Side-chain substitutions in a minibinder against G39P

The target is the replicative helicase inhibitor G39P N-terminal domain-containing protein from Bacillota.

Target sequence: MQDTIIQLKALGQMPDSLTGNPAGELVSKYDELLIKVKTPLTEEEVEALIGIFPESTMYEVEWTLLHLVETYMKPELLSKYRNLISKCPSEEWRDTMKVRLDNWEKKNGRLI

Starting minibinder sequence: MLSDREVRLLKFIYEEGKDAPEIKERLASNPLFLELMKNVSIYENPSDMIDEKEYEALERVLKKLEAQ

The two are predicted to dock like this:
Amino acid sequence: MQDTIIQLKALGQMPDSLTGNPAGELVSKYDELLIKVKTPLTEEEVEALIGIFPESTMYEVEWTLLHLVETYMKPELLSKYRNLISKCPSEEWRDTMKVRLDNWEKKNGRLI
Amino acid sequence: MLSDREVRLLKFIYEEGKDAPEIKERLASNPLFLELMKNVSIYENPSDMIDEKEYEALERVLKKLEAQ
Repeated sequence: MQDTIIQLKALGQMPDSLTGNPAGELVSKYDELLIKVKTPLTEEEVEALIGIFPESTMYEVEWTLLHLVETYMKPELLSKYRNLISKCPSEEWRDTMKVRLDNWEKKNGRLI
Repeated sequence: MLSDREVRLLKFIYEEGKDAPEIKERLASNPLFLELMKNVSIYENPSDMIDEKEYEALERVLKKLEAQ
């Protein structure tokens, strides 16, 4: 597992900015680590990243995380990816990732 | 002023968001955005649809950009 992802996993779930007030240094730390992550990701790495989603939001850093996680979305990996999504601690982000995967499958999988 | 992550959100839609032509046009006609996007990187993402949650975030950031 990449050292950058080990560090993100050690930081843990992003604090929620709707109910809390995470320090700017912590917000920047998540953001700076996320942009250093190298693709392609392993299954273990995607699982670790899915575990750090905030409940709702952390100043748009969660969108960088989502876009990174979605690089795992490939035709041959869809069953694995759907199973990984189910492990997300946030109901909101679990539902969001599921909807986005369903939409992608309709357009790009075995559907027209 | 927009943060790097806000610029990345816009850049992702500008380069990857295929179902948002009106947003792409607004970004393409904004010289500040075209300059800012040069300084950030995005992941090559296979998702080509924007869900309602993403639209809400984009509209908030777009209003902030256009107010500059």

All structures and binding effects described here are computed rather than measured.

1. E54V replaces Glu54 in binder helix 4, which rests against target Trp63, hydrogen-bonds to His67 and forms a salt bridge with Arg100. Once it is introduced, predicted binding becomes far weaker than in the parent (the best design so far, here the starting one). No reliable bound structure emerges. Valine can form neither polar interaction, which probably explains the loss.

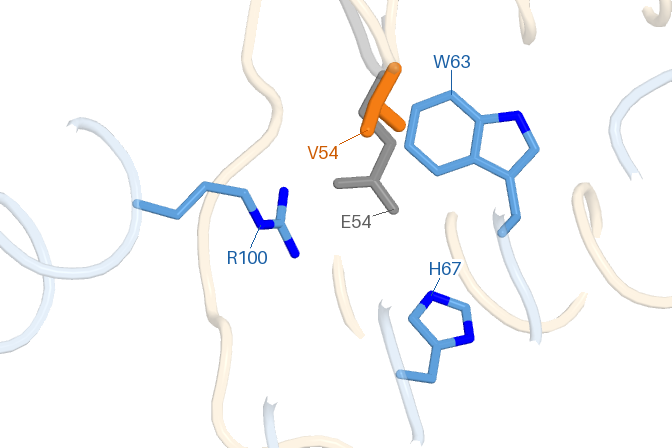
E54V beside target Trp63, His67 and Arg100, with the old side chain gray, the new one orange and target residues blue. These views use one predicted model apiece and draw its polar contacts as dashes; a bond that most other predictions lack is treated as absent in the text.

2. E54S puts a small polar residue in place of the same glutamate. In comparison to the parent, this design shows a large loss of predicted affinity, and its placement is uncertain. Serine can hydrogen-bond, but it is uncharged and probably too short to link target His67 and Arg100.

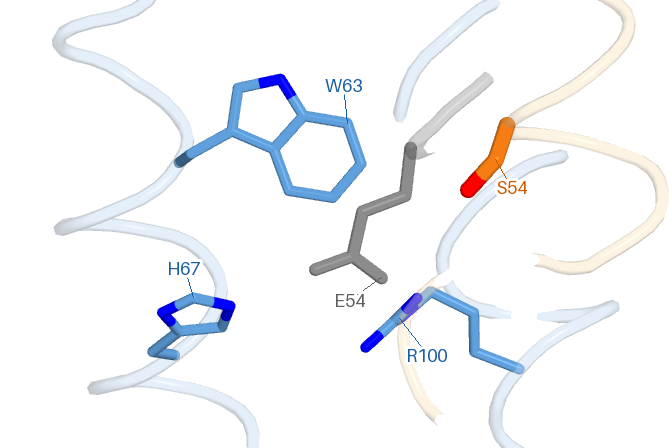
E54S with target Trp63, His67 and Arg100.

3. R5E+E54N changes Glu54 along with Arg5 of binder helix 1, which lies against target Asp31, Tyr59, Glu60 and Val61 and hydrogen-bonds to the Tyr59 backbone. The variant is expected to lose much of its affinity. Its binding mode is unresolved. Charge repulsion at position 5 and a missing salt bridge at 54 are both plausible causes.

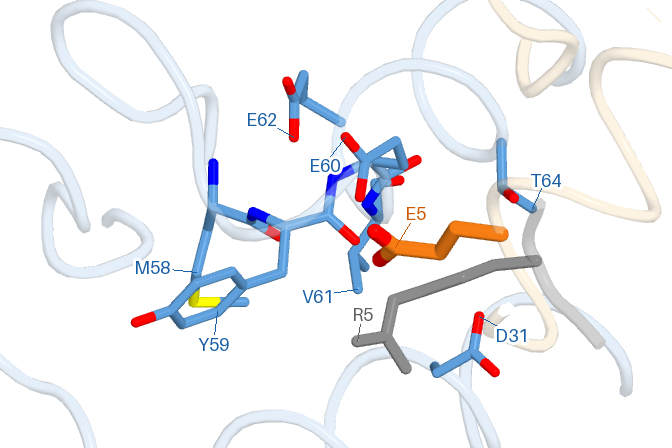
R5E, laid onto the parent's pose, near target Asp31, Tyr59, Glu60 and Val61.

4. D51P replaces a binder loop aspartate that contacts target Arg100 and pairs with its charge. In the prediction, this mutant looks like a long step backward. No dependable complex is obtained, but proline removes the charge and may also distort the loop.

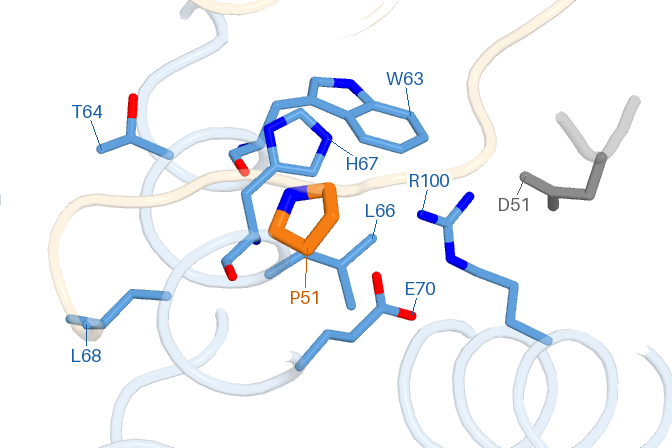
D51P, laid onto the parent's pose, with target Trp63, His67, Glu70 and Arg100.

5. N45P alters the same binder loop, where Asn45 hydrogen-bonds to target Glu70 and the His67 backbone. With proline introduced, the design becomes a far tighter binder in the model. Pro45 sits against target His67, Glu70 and Thr71, binder Tyr43 gains contact with target Thr64 and His67, and binder Asp19 pairs with target Lys107. Proline may hold the loop in a shape whose packing outweighs the lost hydrogen bonds. This design becomes the parent.

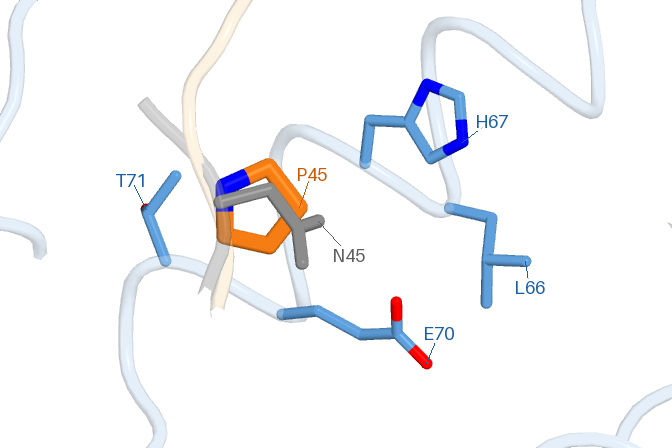
N45P with target His67, Glu70 and Thr71.

6. D51Q exchanges the aspartate paired with target Arg100 for a neutral amide. Relative to the new parent, the design shows a large drop in computed affinity. Gln51 still touches Arg100, but the salt bridge disappears, as does that between binder Asp19 and target Lys107. Contact without charge appears insufficient here.

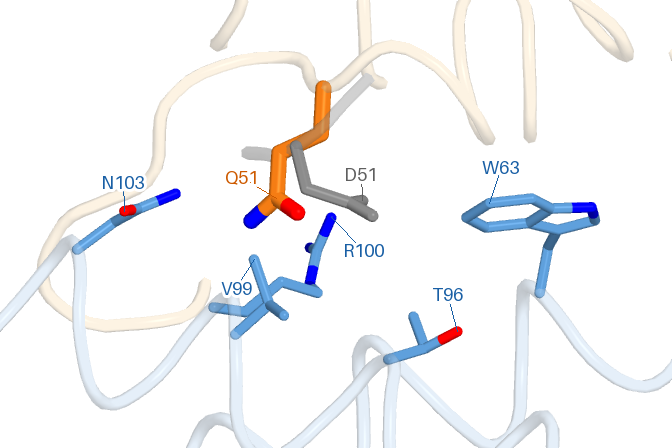
D51Q with target Val99, Arg100 and Asn103.

7. R8I+E44P replaces Arg8 in binder helix 1, which forms a salt bridge with target Asp31 and a hydrogen bond with Thr64, and binder loop residue Glu44, which only grazes target Thr71. The variant is predicted to lose affinity heavily. It cannot be placed with confidence, and either the loss of arginine's polar bonds or a strained loop could be responsible.

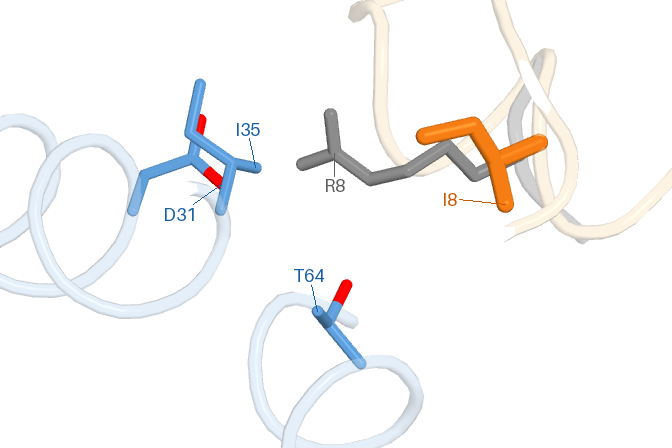
R8I with target Asp31, Ile35 and Thr64.

8. R5F puts an aromatic ring where binder Arg5 meets target Asp31 and the stretch from Tyr59 to Val61. As modelled, the mutant looks like a major setback. Phe5 reaches target Val27 but gives up the Glu60 contact and the hydrogen bond to the Tyr59 backbone. A rigid, bulky hydrophobe may fit poorly among these acidic residues.

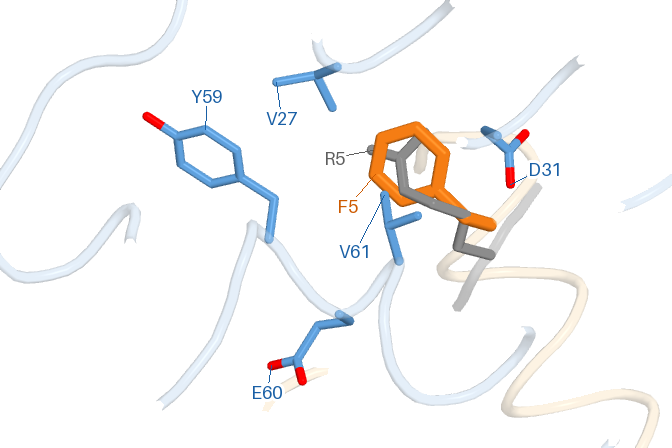
R5F with target Val27, Asp31, Tyr59, Glu60 and Val61.

9. Y43L replaces the binder loop tyrosine that hydrogen-bonds to the target backbone at Leu34 and Val37 and nestles against Thr39, Thr64, His67 and Leu68. Once leucine is introduced, predicted binding becomes far weaker. Of those partners, Leu43 keeps only Leu68, and binder Pro45 loses contact with target His67 and Thr71. The tyrosine ring and hydroxyl probably anchor this part of the loop.

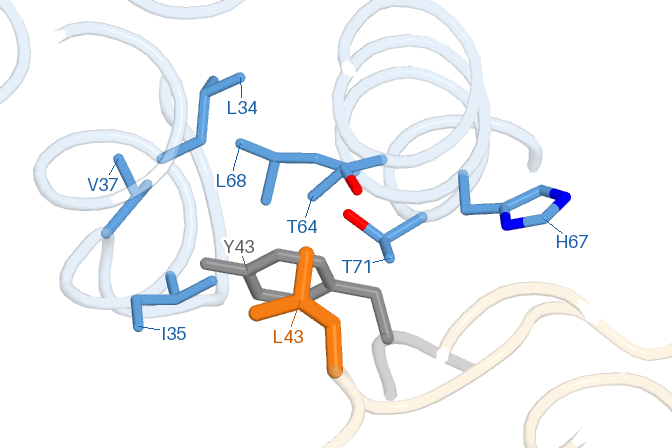
Y43L with target Leu34, Val37, His67 and Leu68.

10. D4N+R5A neutralizes Asp4 of binder helix 1, which has no lasting target contact, and shortens Arg5 where it meets target Asp31, Tyr59, Glu60 and Val61. Compared with the parent, the design shows a gain in predicted affinity. Asn4 brushes target Asp31, Ala5 touches only target Val61, and binder Arg8 now lies against target Ile35. Less negative charge near Asp31 could help, as could less bulk at position 5, but the effects cannot be separated. Both substitutions are carried forward.

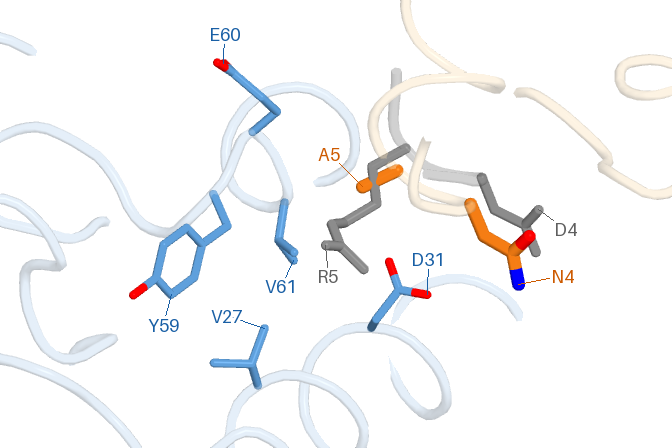
D4N+R5A with target Asp31, Tyr59, Glu60 and Val61.

11. L58A trims a leucine in binder helix 4 that makes no consistent contact with the target. The variant is expected to gain affinity. Ala58 also stays clear of the target, while binder Asp48 trades a salt bridge with target Lys107 for contact with Trp104 and a hydrogen bond to Asn108. The binder may settle differently, but the contacts offer no clear explanation. This design becomes the parent.

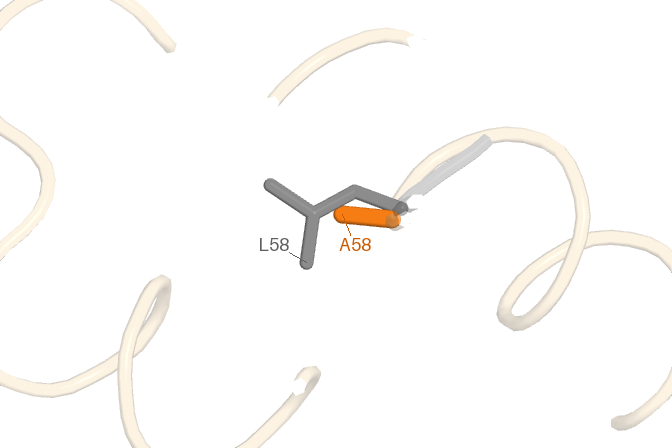
L58A, with no target residue near enough to be drawn.

12. Y43K puts a flexible, charged side chain in place of the tyrosine bonded to the backbone of target Leu34 and Val37. By prediction, the mutant looks much worse. Lys43 hydrogen-bonds to the target backbone at Ile35 and Val37, yet its packing shrinks to Leu68 alone. Backbone bonding apparently cannot make up for the ring's broad surface.

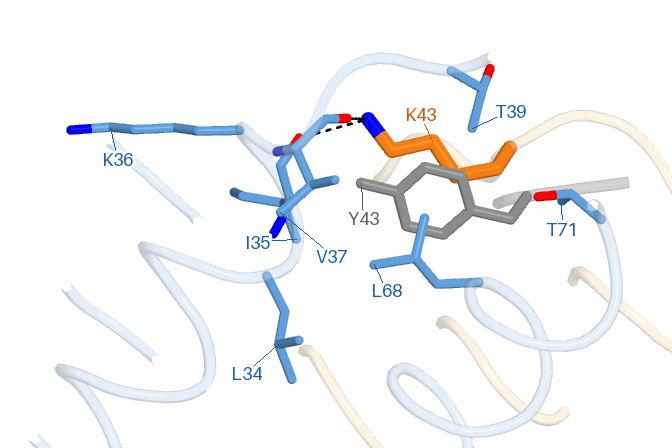
Y43K with target Leu34, Ile35, Val37 and Leu68.

13. L9Y+E54Q enlarges Leu9 of binder helix 1, which leans on target Trp63, and neutralizes the glutamate linking target His67 and Arg100. Once the pair is introduced, modelled binding becomes far weaker. Tyr9 touches Trp63 and His67, while Gln54 loses the His67 bond and holds Arg100 by a hydrogen bond instead of a salt bridge. The missing charge fits the earlier results at position 54, although the tyrosine may contribute.

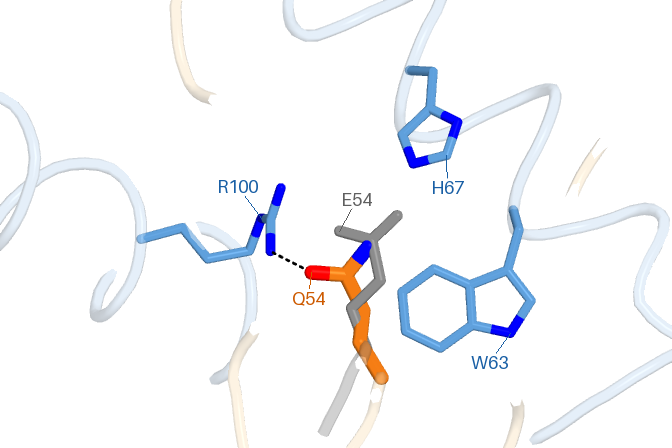
E54Q with target Trp63, His67 and Arg100.

14. E6K reverses the charge of Glu6 in binder helix 1, which touches target Glu60. Against the parent, the design shows essentially no change in predicted affinity. Lys6 forms a salt bridge with Glu60, but competition from water may leave it with little net value. The parent keeps Glu6.

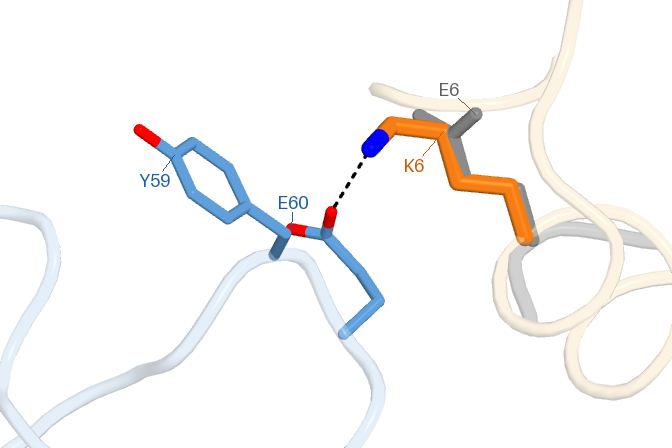
E6K with target Tyr59 and Glu60.

15. F12Y adds a hydroxyl to Phe12 in binder helix 1, whose ring rests on target His67. The variant is predicted to keep roughly the parent's affinity. Tyr12 makes the same contact, suggesting that the hydroxyl is tolerated but finds no useful partner. Phe12 is retained.

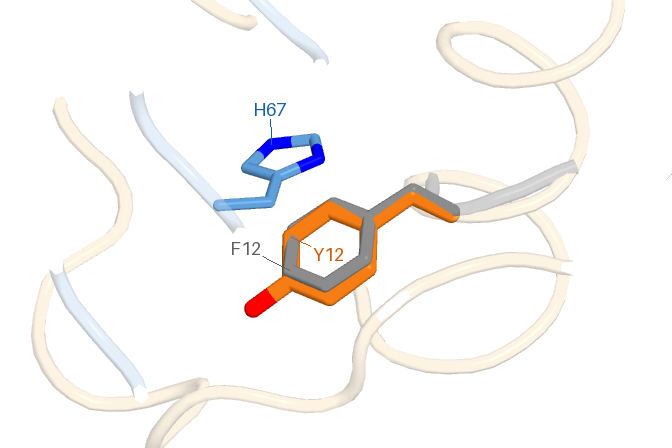
F12Y with target His67.

16. R8Y replaces the binder arginine that pairs with target Asp31, lies along Ile35 and Thr64 and hydrogen-bonds to the latter. In the model, this mutant looks like a step backward. Tyr8 contacts target Thr64 and hydrogen-bonds to His67, and binder Asn4 picks up hydrogen bonding to target Asp31. These gains apparently fail to repay the lost salt bridge and Ile35 contact.

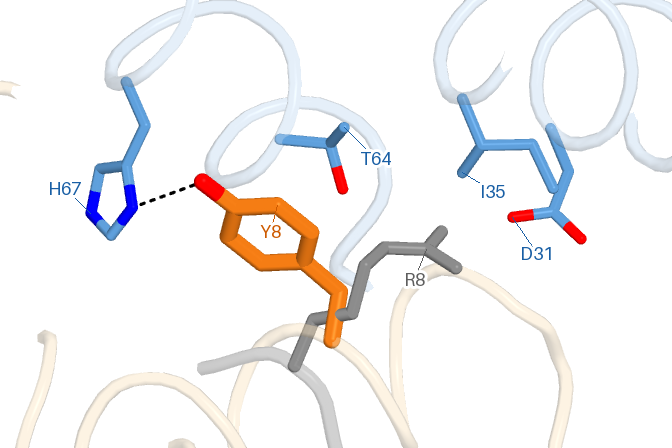
R8Y with target Asp31, Ile35, Thr64 and His67.

17. F12I+D51P replaces both the binder ring on target His67 and the aspartate paired with target Arg100. With these substitutions in place, predicted binding becomes far weaker. Ile12 and Pro51 still touch their respective partners, but the salt bridge is gone and binder Pro45 loses contact with target Glu70 and Thr71. D51P is the likelier cause, given its earlier effect alone, though F12I cannot be excluded.

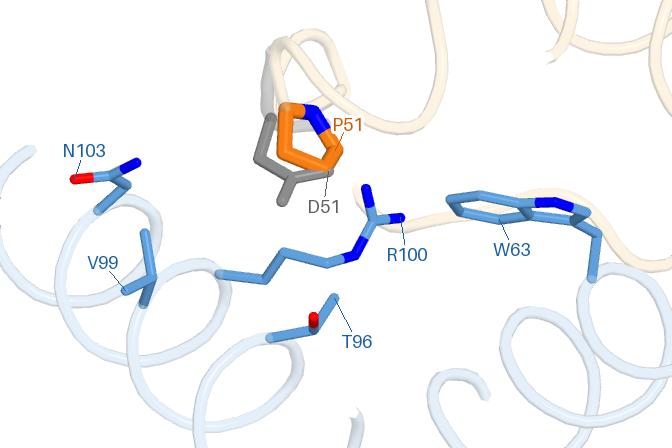
D51P with target Val99, Arg100 and Asn103.

The best design overall is design 11, which carries D4N+R5A+N45P+L58A and is predicted to bind far better than the starting minibinder.

Final sequence: MLSNAEVRLLKFIYEEGKDAPEIKERLASNPLFLELMKNVSIYEPPSDMIDEKEYEAAERVLKKLEAQ

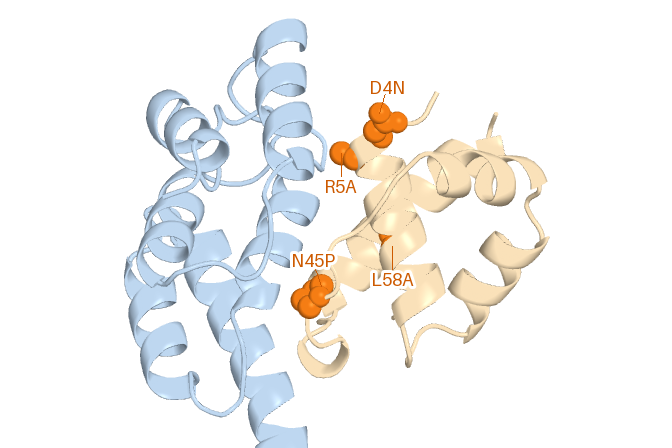
The final complex, with the target pale blue, the binder pale orange and the side chains of D4N+R5A+N45P+L58A as orange spheres.

For this target, the predictions favor acidic residues at binder positions 51 and 54, facing target Arg100, with Glu54 also reaching target His67. They favor tyrosine at 43, combining broad packing with hydrogen bonds to the target backbone, proline at 45, and arginine at 8 opposite target Asp31. Binder Asn4 and Ala5 are favored as a pair, and Ala58 seems to help indirectly. Position 6 accepts glutamate or lysine, and position 12 phenylalanine or tyrosine. The predictions argue against removing the charge at 8, 51 or 54, giving up the ring at 43, or placing phenylalanine at 5.